Client: The target is the putative siderophore transport system ATP-binding protein YusV, from Corynebacterium: MPTHHSSVAASVAPPHDQAAAIAVRDLVAGYGRGARAKEILHSVDVDIRPGTFTVIVGPNACGKSTLLKTMARLLPVASGQIDIHGRSLEAYGTKELARTMSFLPQSPLTPESIVVEDLVGRGRYPHQGLVRQWSQADEAAVEAAMVQAGVDNLRGRVVQELSGGQRQRVWLALVLAQQTPIVLLDEPTTYLDITHQLQVLDVAQELQRSGKTVVAVLHELSLAFRYATDLIVMKQGRVFAAGRVDEVVTPELVSEVYDVDCDLVLDPRTSRPILVPHPRG

The starting minibinder is: MRITKKEARQKLRAWEKVKKLDGEEGEHARGDLNYMMNVLTGQPFEESNNPEPSVQELEKFLRE

Consultant: Every structure and binding effect here comes from computation rather than measurement.

Client: Binder loop residue Glu47 has no steady target contact. What does Glu47Tyr do to affinity?

Consultant: Nothing meaningful is predicted, so the parent stays. Tyr47 rests on target Arg73, but binder Phe45 leaves target Ala98, Tyr125 and Pro126, perhaps cancelling the gain.

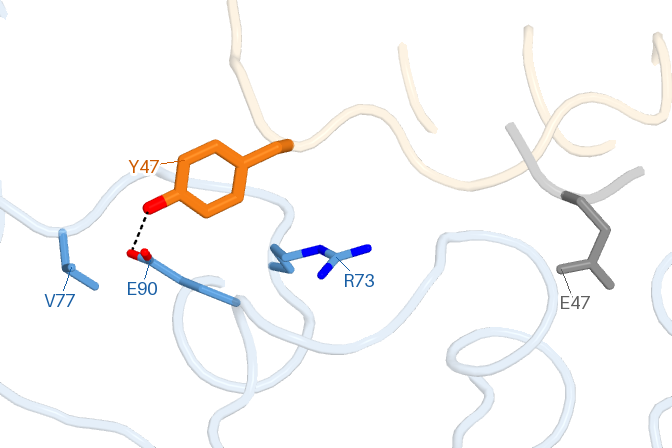
Glu47Tyr near target Arg73, with the old side chain overlaid in gray, the new one orange and target residues blue. The close-ups each come from a single predicted structure, whose polar contacts are dashed; some don't hold up in repeat predictions, and the text doesn't count them.

Client: In the binder's second helix, Asp32 salt-bridges target Lys69, Met36 touches target Pro105, Pro108 and Trp171, and Leu40 meets target Pro111, Arg122 and Trp171. Would Asp32Met/Met36Leu/Leu40Ile bind any differently?

Consultant: Yes, far more weakly in the prediction, with no reliable pose to inspect. Losing the charge pair while reshaping two packing residues may be too much.

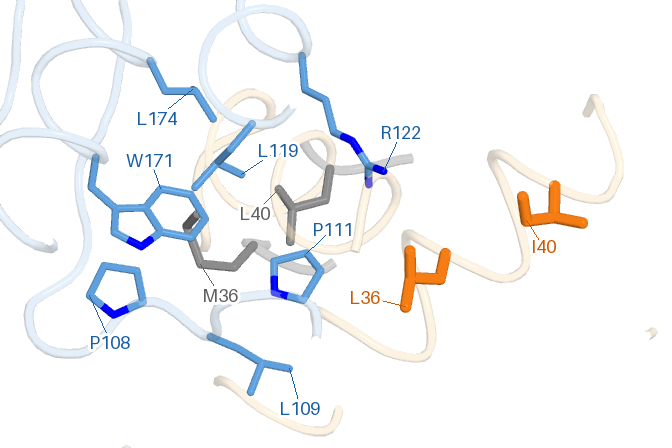
Met36Leu and Leu40Ile overlaid on the parent's pose, near target Pro108, Pro111 and Trp171.

Client: In the binder's first helix, Lys6 touches target Glu112 and hydrogen-bonds to Ser113, while Arg13 salt-bridges that glutamate. Binder loop residue Gly23 grazes target Tyr31. Is Lys6Met/Arg13Ile/Gly23Pro better, worse or a tie?

Consultant: Worse, as predicted, and its placement is uncertain. Removing two positive charges beside target Glu112 could be responsible, as could proline stiffening the loop.

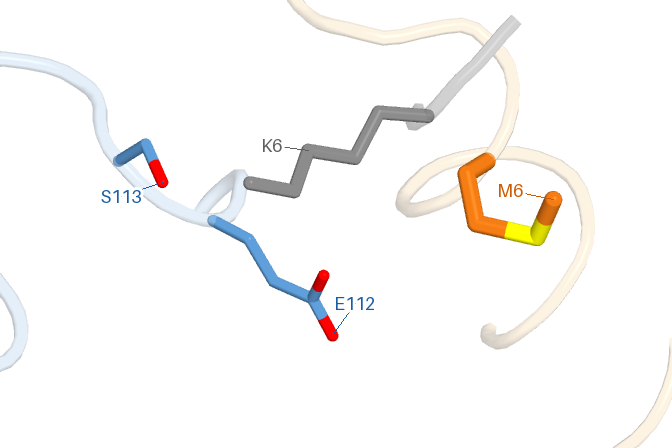
Lys6Met overlaid on the parent's pose, near target Glu112 and Ser113.

Client: Binder Gln10, in the first helix, touches target Leu109 and hydrogen-bonds to the backbone of Thr110 and Glu112. Should we expect Gln10Arg to improve binding?

Consultant: No, expect a decline. Arg10 lies against target Pro111 without those bonds. Binder Lys6 also loses its bond to target Ser113, and binder Glu7 its salt bridge to target Arg122. Glutamine's amide probably fits this exposed backbone in a way the longer arginine cannot.

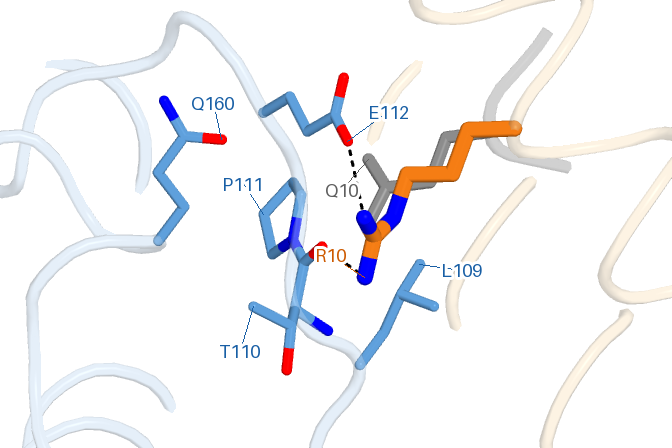
Gln10Arg beside target Leu109, Thr110, Pro111 and Glu112.

Client: Binder Lys6 contacts target Glu112 and Ser113, binder Glu7 contacts target Pro111 and Arg122, and second-helix Val39 rests on target Leu174. How does Lys6Arg/Glu7Met/Val39Ala look?

Consultant: Poor; predicted binding deteriorates. All three replacements only skim the target. Methionine cannot form the salt bridge and alanine offers less nonpolar surface, so several losses may add up.

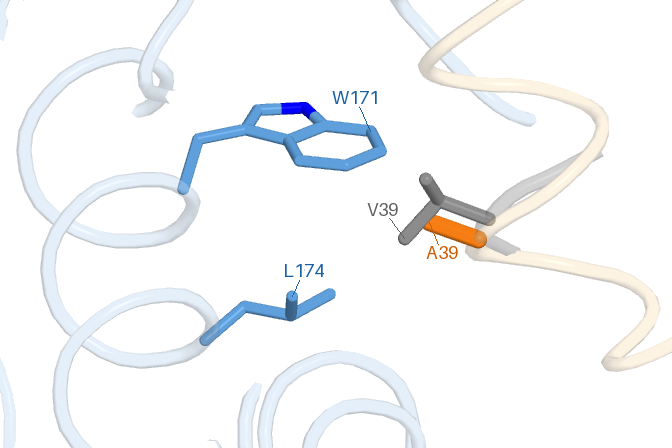
Val39Ala near target Trp171 and Leu174.

Client: Binder Asp32 pairs with target Lys69 and touches Pro105, close to the like-charged Asp186. Binder Thr41 brushes target Tyr125, and binder Gln43 has no steady contact. What does Asp32Glu/Thr41Ser/Gln43Pro do to affinity?

Consultant: It raises predicted affinity and becomes the parent. Glu32 keeps the salt bridge and now also packs against target Lys69, though Asp186 remains close. Ser41 and Pro43 make no steady contact. Longer reach may help, or proline may steady the loop; their contributions aren't separated.

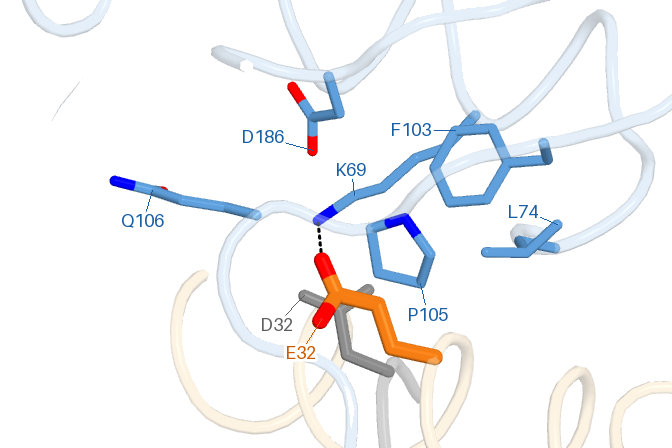
Asp32Glu among target Lys69, Pro105 and Asp186.

Client: Binder Met36 lies against target Pro105, Pro108 and Trp171. Would Met36Gln bind any differently from the parent?

Consultant: Yes, more strongly in the model, and it is carried forward. Gln36 touches target Pro108 and Leu109 and hydrogen-bonds to the latter's backbone. A similarly sized side chain with an amide tip probably satisfies a polar group that methionine could not.

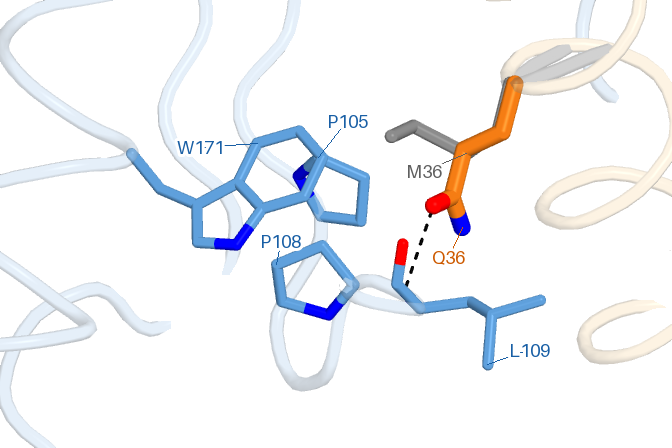
Met36Gln near target Pro105, Pro108, Leu109 and Trp171.

Client: Near the binder's N-terminus, Arg2 currently has no steady contact and Ile3 grazes target Arg122. Better, worse or tie for Arg2Lys/Ile3Met?

Consultant: A predicted tie, leaving the parent in place. Neither new residue engages the target steadily, so these conservative substitutions probably have little to disturb.

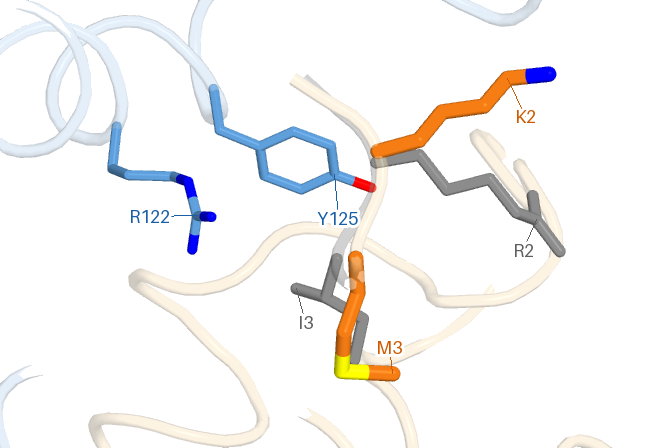
Arg2Lys/Ile3Met near target Arg122 and Tyr125.

Client: Binder Gln10 bonds to the backbone of target Thr110 and Glu112, while binder Arg2 and Glu47 lack steady partners. Should we expect Arg2Glu/Gln10Met/Glu47Ser to improve binding?

Consultant: No, a decline is expected. Met10 lies along target Leu109, Thr110 and Pro111 without the hydrogen bonds. Glu2 just reaches target Arg132, and Ser47 stays unengaged. Losing the amide is the likeliest cause, echoing Gln10Arg.

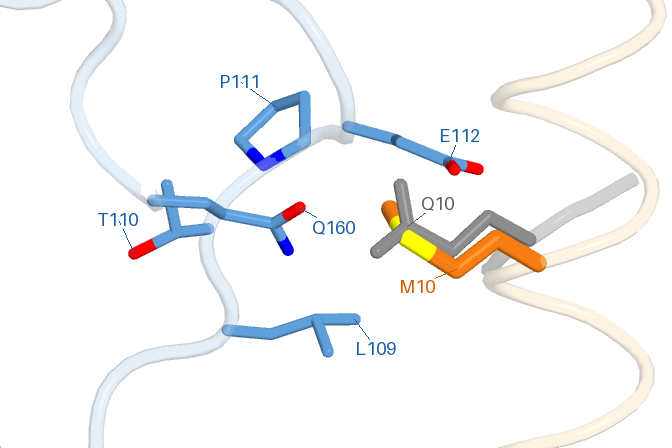
Gln10Met beside target Leu109, Thr110, Pro111 and Glu112.

Client: In the binder's second helix, Glu27 touches target Tyr31, His28 hydrogen-bonds to target Thr66 and Lys69, and Glu32 salt-bridges that lysine. How does Glu27Ala/His28Asn/Glu32Pro look?

Consultant: Poor, with weaker binding predicted. Ala27 still touches target Tyr31, but Asn28 hardly reaches Lys69, and Pro32 packs there without a salt bridge. The lost polar bonds probably matter, and proline may also distort the helix.

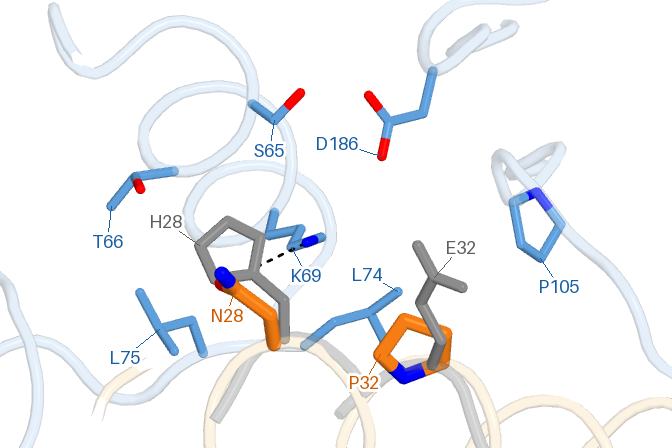
His28Asn and Glu32Pro near target Thr66, Lys69 and Pro105.

Client: Binder Lys11, in the first helix, sits near the like-charged target Arg122, and binder Glu47 has no steady contact. What does Lys11Phe/Glu47Tyr do to affinity?

Consultant: It raises affinity in the prediction, giving a new parent. Phe11 packs against target Leu109. Tyr47 lies on target Thr94 and Leu97, with backbone hydrogen bonds to Arg73 and Thr94. Trading repulsion for nonpolar contact at position 11 plausibly helps. Glu47Tyr alone tied earlier, but in another parent and with different contacts, so it may contribute here too.

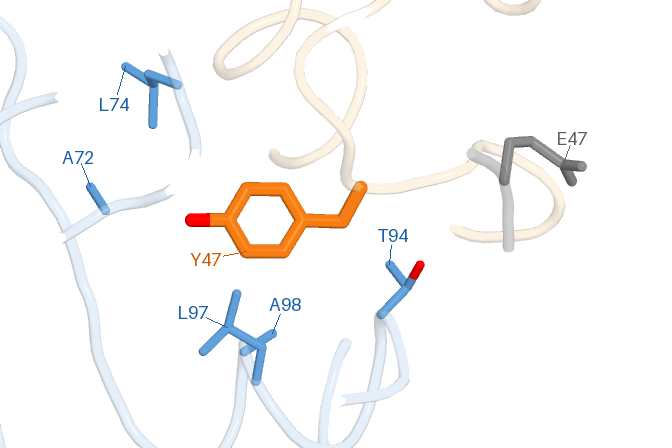
Glu47Tyr near target Thr94, Leu97 and Ala98, with the old binder overlaid on the new pose.

Client: Binder Lys5, in the first helix, has no steady target contact. Would Lys5Arg bind any differently?

Consultant: No, essentially no differently as modelled, and the parent is kept. Arg5 is equally unengaged. Neighboring Lys6 swaps a salt bridge with target Glu112 for a hydrogen bond to Ser113, apparently an even trade.

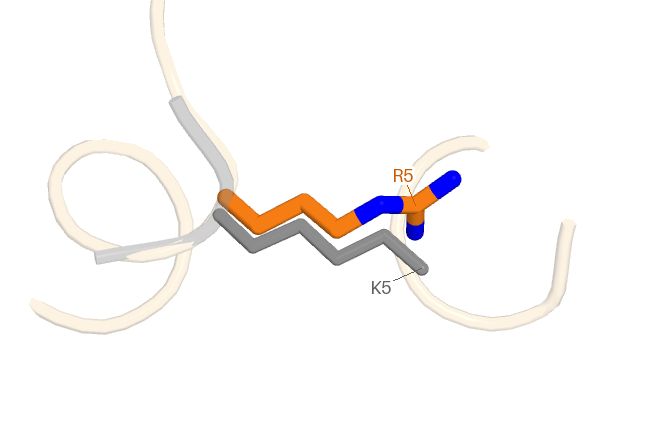
Lys5Arg, with no target residue close enough to draw.

Client: Binder Glu27 touches target Tyr31. In the binder's loops, Asp22 has no steady contact and Phe45 now only brushes target Thr94. How would you tag Asp22His/Glu27Val/Phe45Ile: better, worse or tie?

Consultant: Better, by prediction, so it becomes the parent. Val27 contacts target Tyr31, Leu75 and Pro76, a nonpolar patch that probably suits valine more than a charged residue. His22 and Ile45 add little directly, although binder Pro44 gains contact with target Thr94 and binder Ser48 gains a backbone bond to target Arg73. Valine's own share is uncertain.

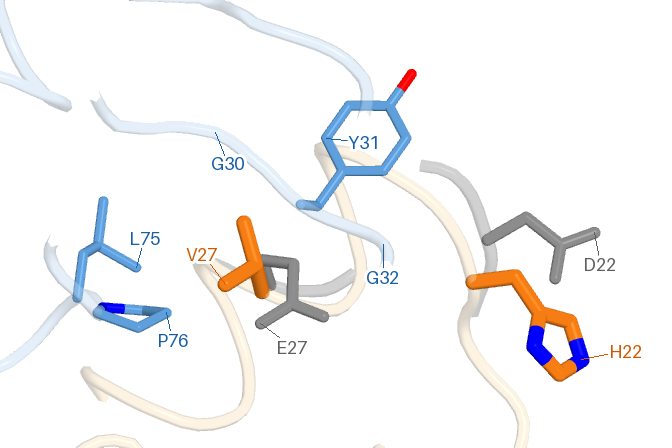
Asp22His and Glu27Val near target Tyr31, Leu75 and Pro76.

Client: Binder Gln36 touches target Pro105, Pro108 and Leu109 and bonds to the Leu109 backbone. Binder loop residue Glu46 grazes target Thr94. Should we expect Gln36Arg/Glu46Leu to improve binding?

Consultant: No, expect a large decline. Arg36 keeps the packing but bonds to the backbone of target Ser107 instead. Leu46 makes only glancing contacts, and binder Ser48 loses its bond to target Arg73. Arginine may be too long or too charged here, though the loop substitution could share the blame.

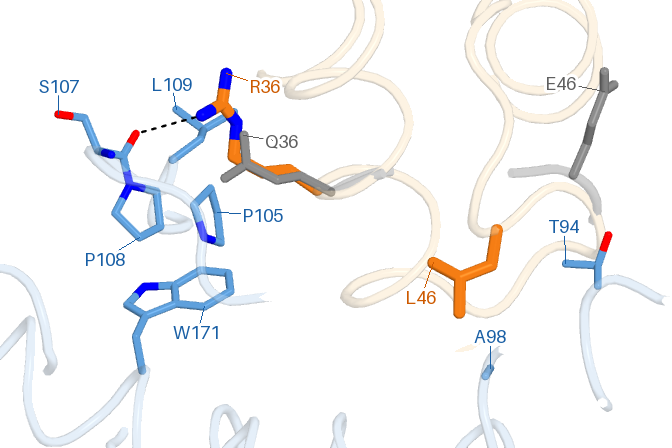
Gln36Arg/Glu46Leu with target Thr94, Ser107, Pro108 and Leu109.

Client: Binder Val27 contacts target Tyr31, Leu75 and Pro76, and binder Pro44 touches target Thr94. Binder Tyr47 covers target Thr94, Leu97 and Ala98, with a backbone bond to Arg73. How does Val27Lys/Pro44Ser/Tyr47Val look?

Consultant: Poor; computed binding falls. Lys27 loses target Leu75, Ser44 disengages, and Val47 holds only target Thr94. Reduced nonpolar contact at both sites is a plausible explanation.

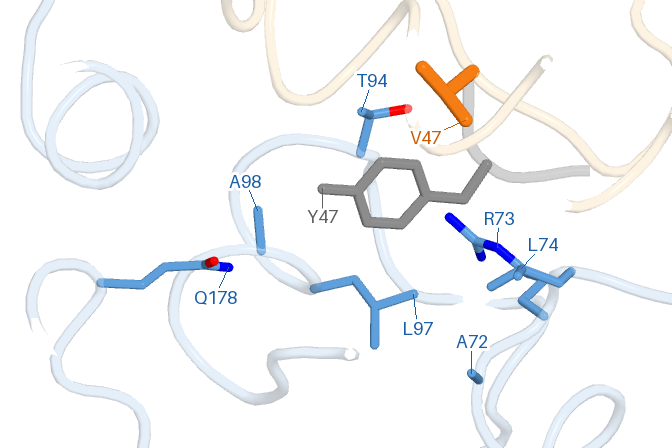
Tyr47Val near target Arg73, Thr94, Leu97 and Ala98.

Client: Binder Leu40 sits against target Pro111, Arg122 and Trp171, with a backbone bond to Arg122. Binder Ile45 skims target Thr94. What does Leu40Tyr/Ile45Gln do to affinity?

Consultant: It lowers predicted affinity sharply. Tyr40 still touches target Arg122 and reaches Leu174 and Gln178, but loses Pro111, Trp171 and the backbone bond. New hydrogen bonds, from Tyr40 to target Gln178 and from the Gln45 backbone to target Thr94, don't compensate. The site may need leucine's shape, since the variant with isoleucine also fared badly, though neither substitution came alone.

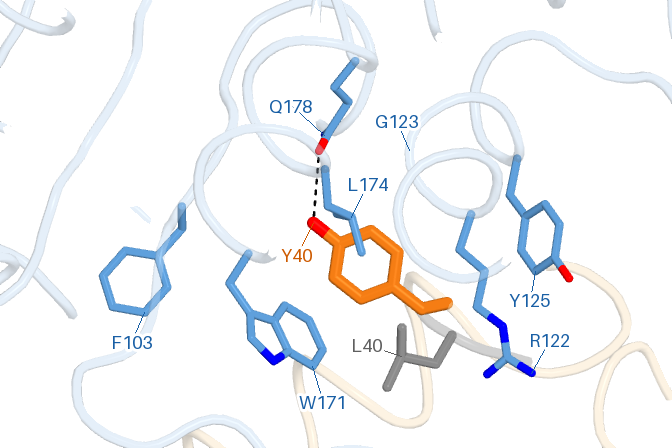
Leu40Tyr among target Arg122, Trp171, Leu174 and Gln178.

Client: Binder Gln10 bonds to the backbone of target Thr110 and Glu112, binder Val27 contacts target Tyr31, Leu75 and Pro76, and binder Pro44 touches target Thr94. Would Gln10Val/Val27Asn/Pro44Leu bind any differently?

Consultant: Yes, more weakly, according to the prediction. Val10 touches target Glu112 without the hydrogen bonds. Asn27 bonds to the backbone of target Gly30 but leaves Leu75 and Pro76, and Leu44 makes only light contact. This probably puts a nonpolar group where an amide fits, and an amide where a nonpolar group fits.

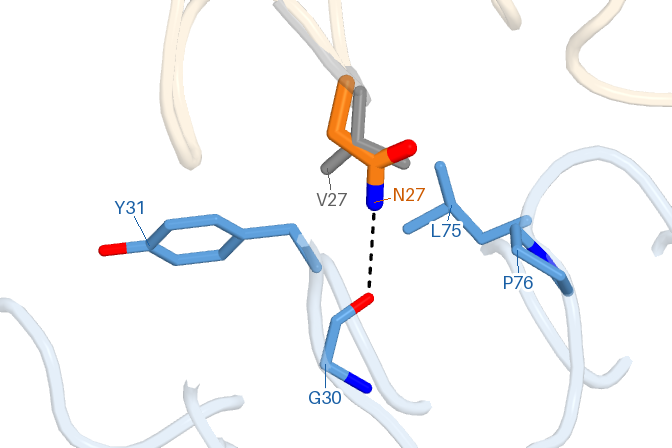
Val27Asn near target Gly30, Tyr31, Leu75 and Pro76.

Client: Which design is best overall?

Consultant: The one carrying Lys11Phe/Asp22His/Glu27Val/Asp32Glu/Met36Gln/Thr41Ser/Gln43Pro/Phe45Ile/Glu47Tyr. It is predicted to bind far better than the start, with a confidently modelled interface: MRITKKEARQFLRAWEKVKKLHGEEGVHARGELNYQMNVLSGPPIEYSNNPEPSVQELEKFLRE

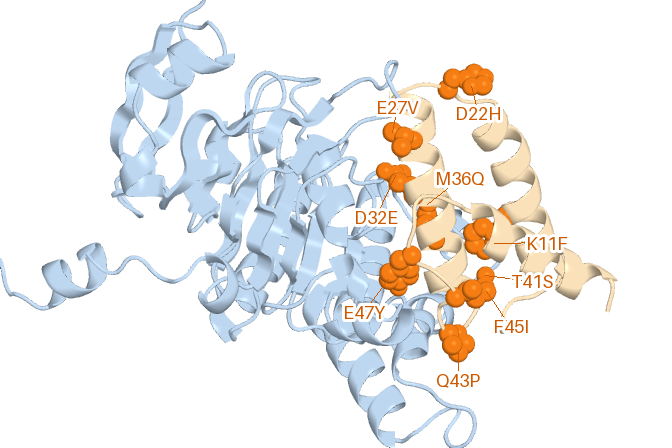
The final complex, with the target pale blue, the binder pale orange and side chains that differ from the start as orange spheres.

Client: What does this target want from a binder?

Consultant: The predictions favor amides facing the target's exposed loop backbone: binder Gln10 for Thr110 and Glu112, and binder Gln36 for Leu109. These have the clearest support, each from a single substitution.

The other preferences rest on combined substitutions. For polar contacts, they favor binder Lys6 and Arg13 beside target Glu112, binder Glu7 opposite target Arg122, and binder His28 with an acidic residue at 32 around target Lys69. For packing, they favor binder Phe11 on target Leu109, Val27 on the target's Tyr31, Leu75 and Pro76 patch, Leu40 against target Pro111 and Trp171, and Tyr47 on target Thr94, Leu97 and Ala98. Binder Tyr35 also packs against target Leu74 and Phe103, but was never varied.

The predictions argue against replacing Gln10, removing the salt bridges, or placing arginine at binder position 36, tyrosine at 40 or proline at 32. Conservative substitutions at positions 2, 3 and 5 are expected to change little.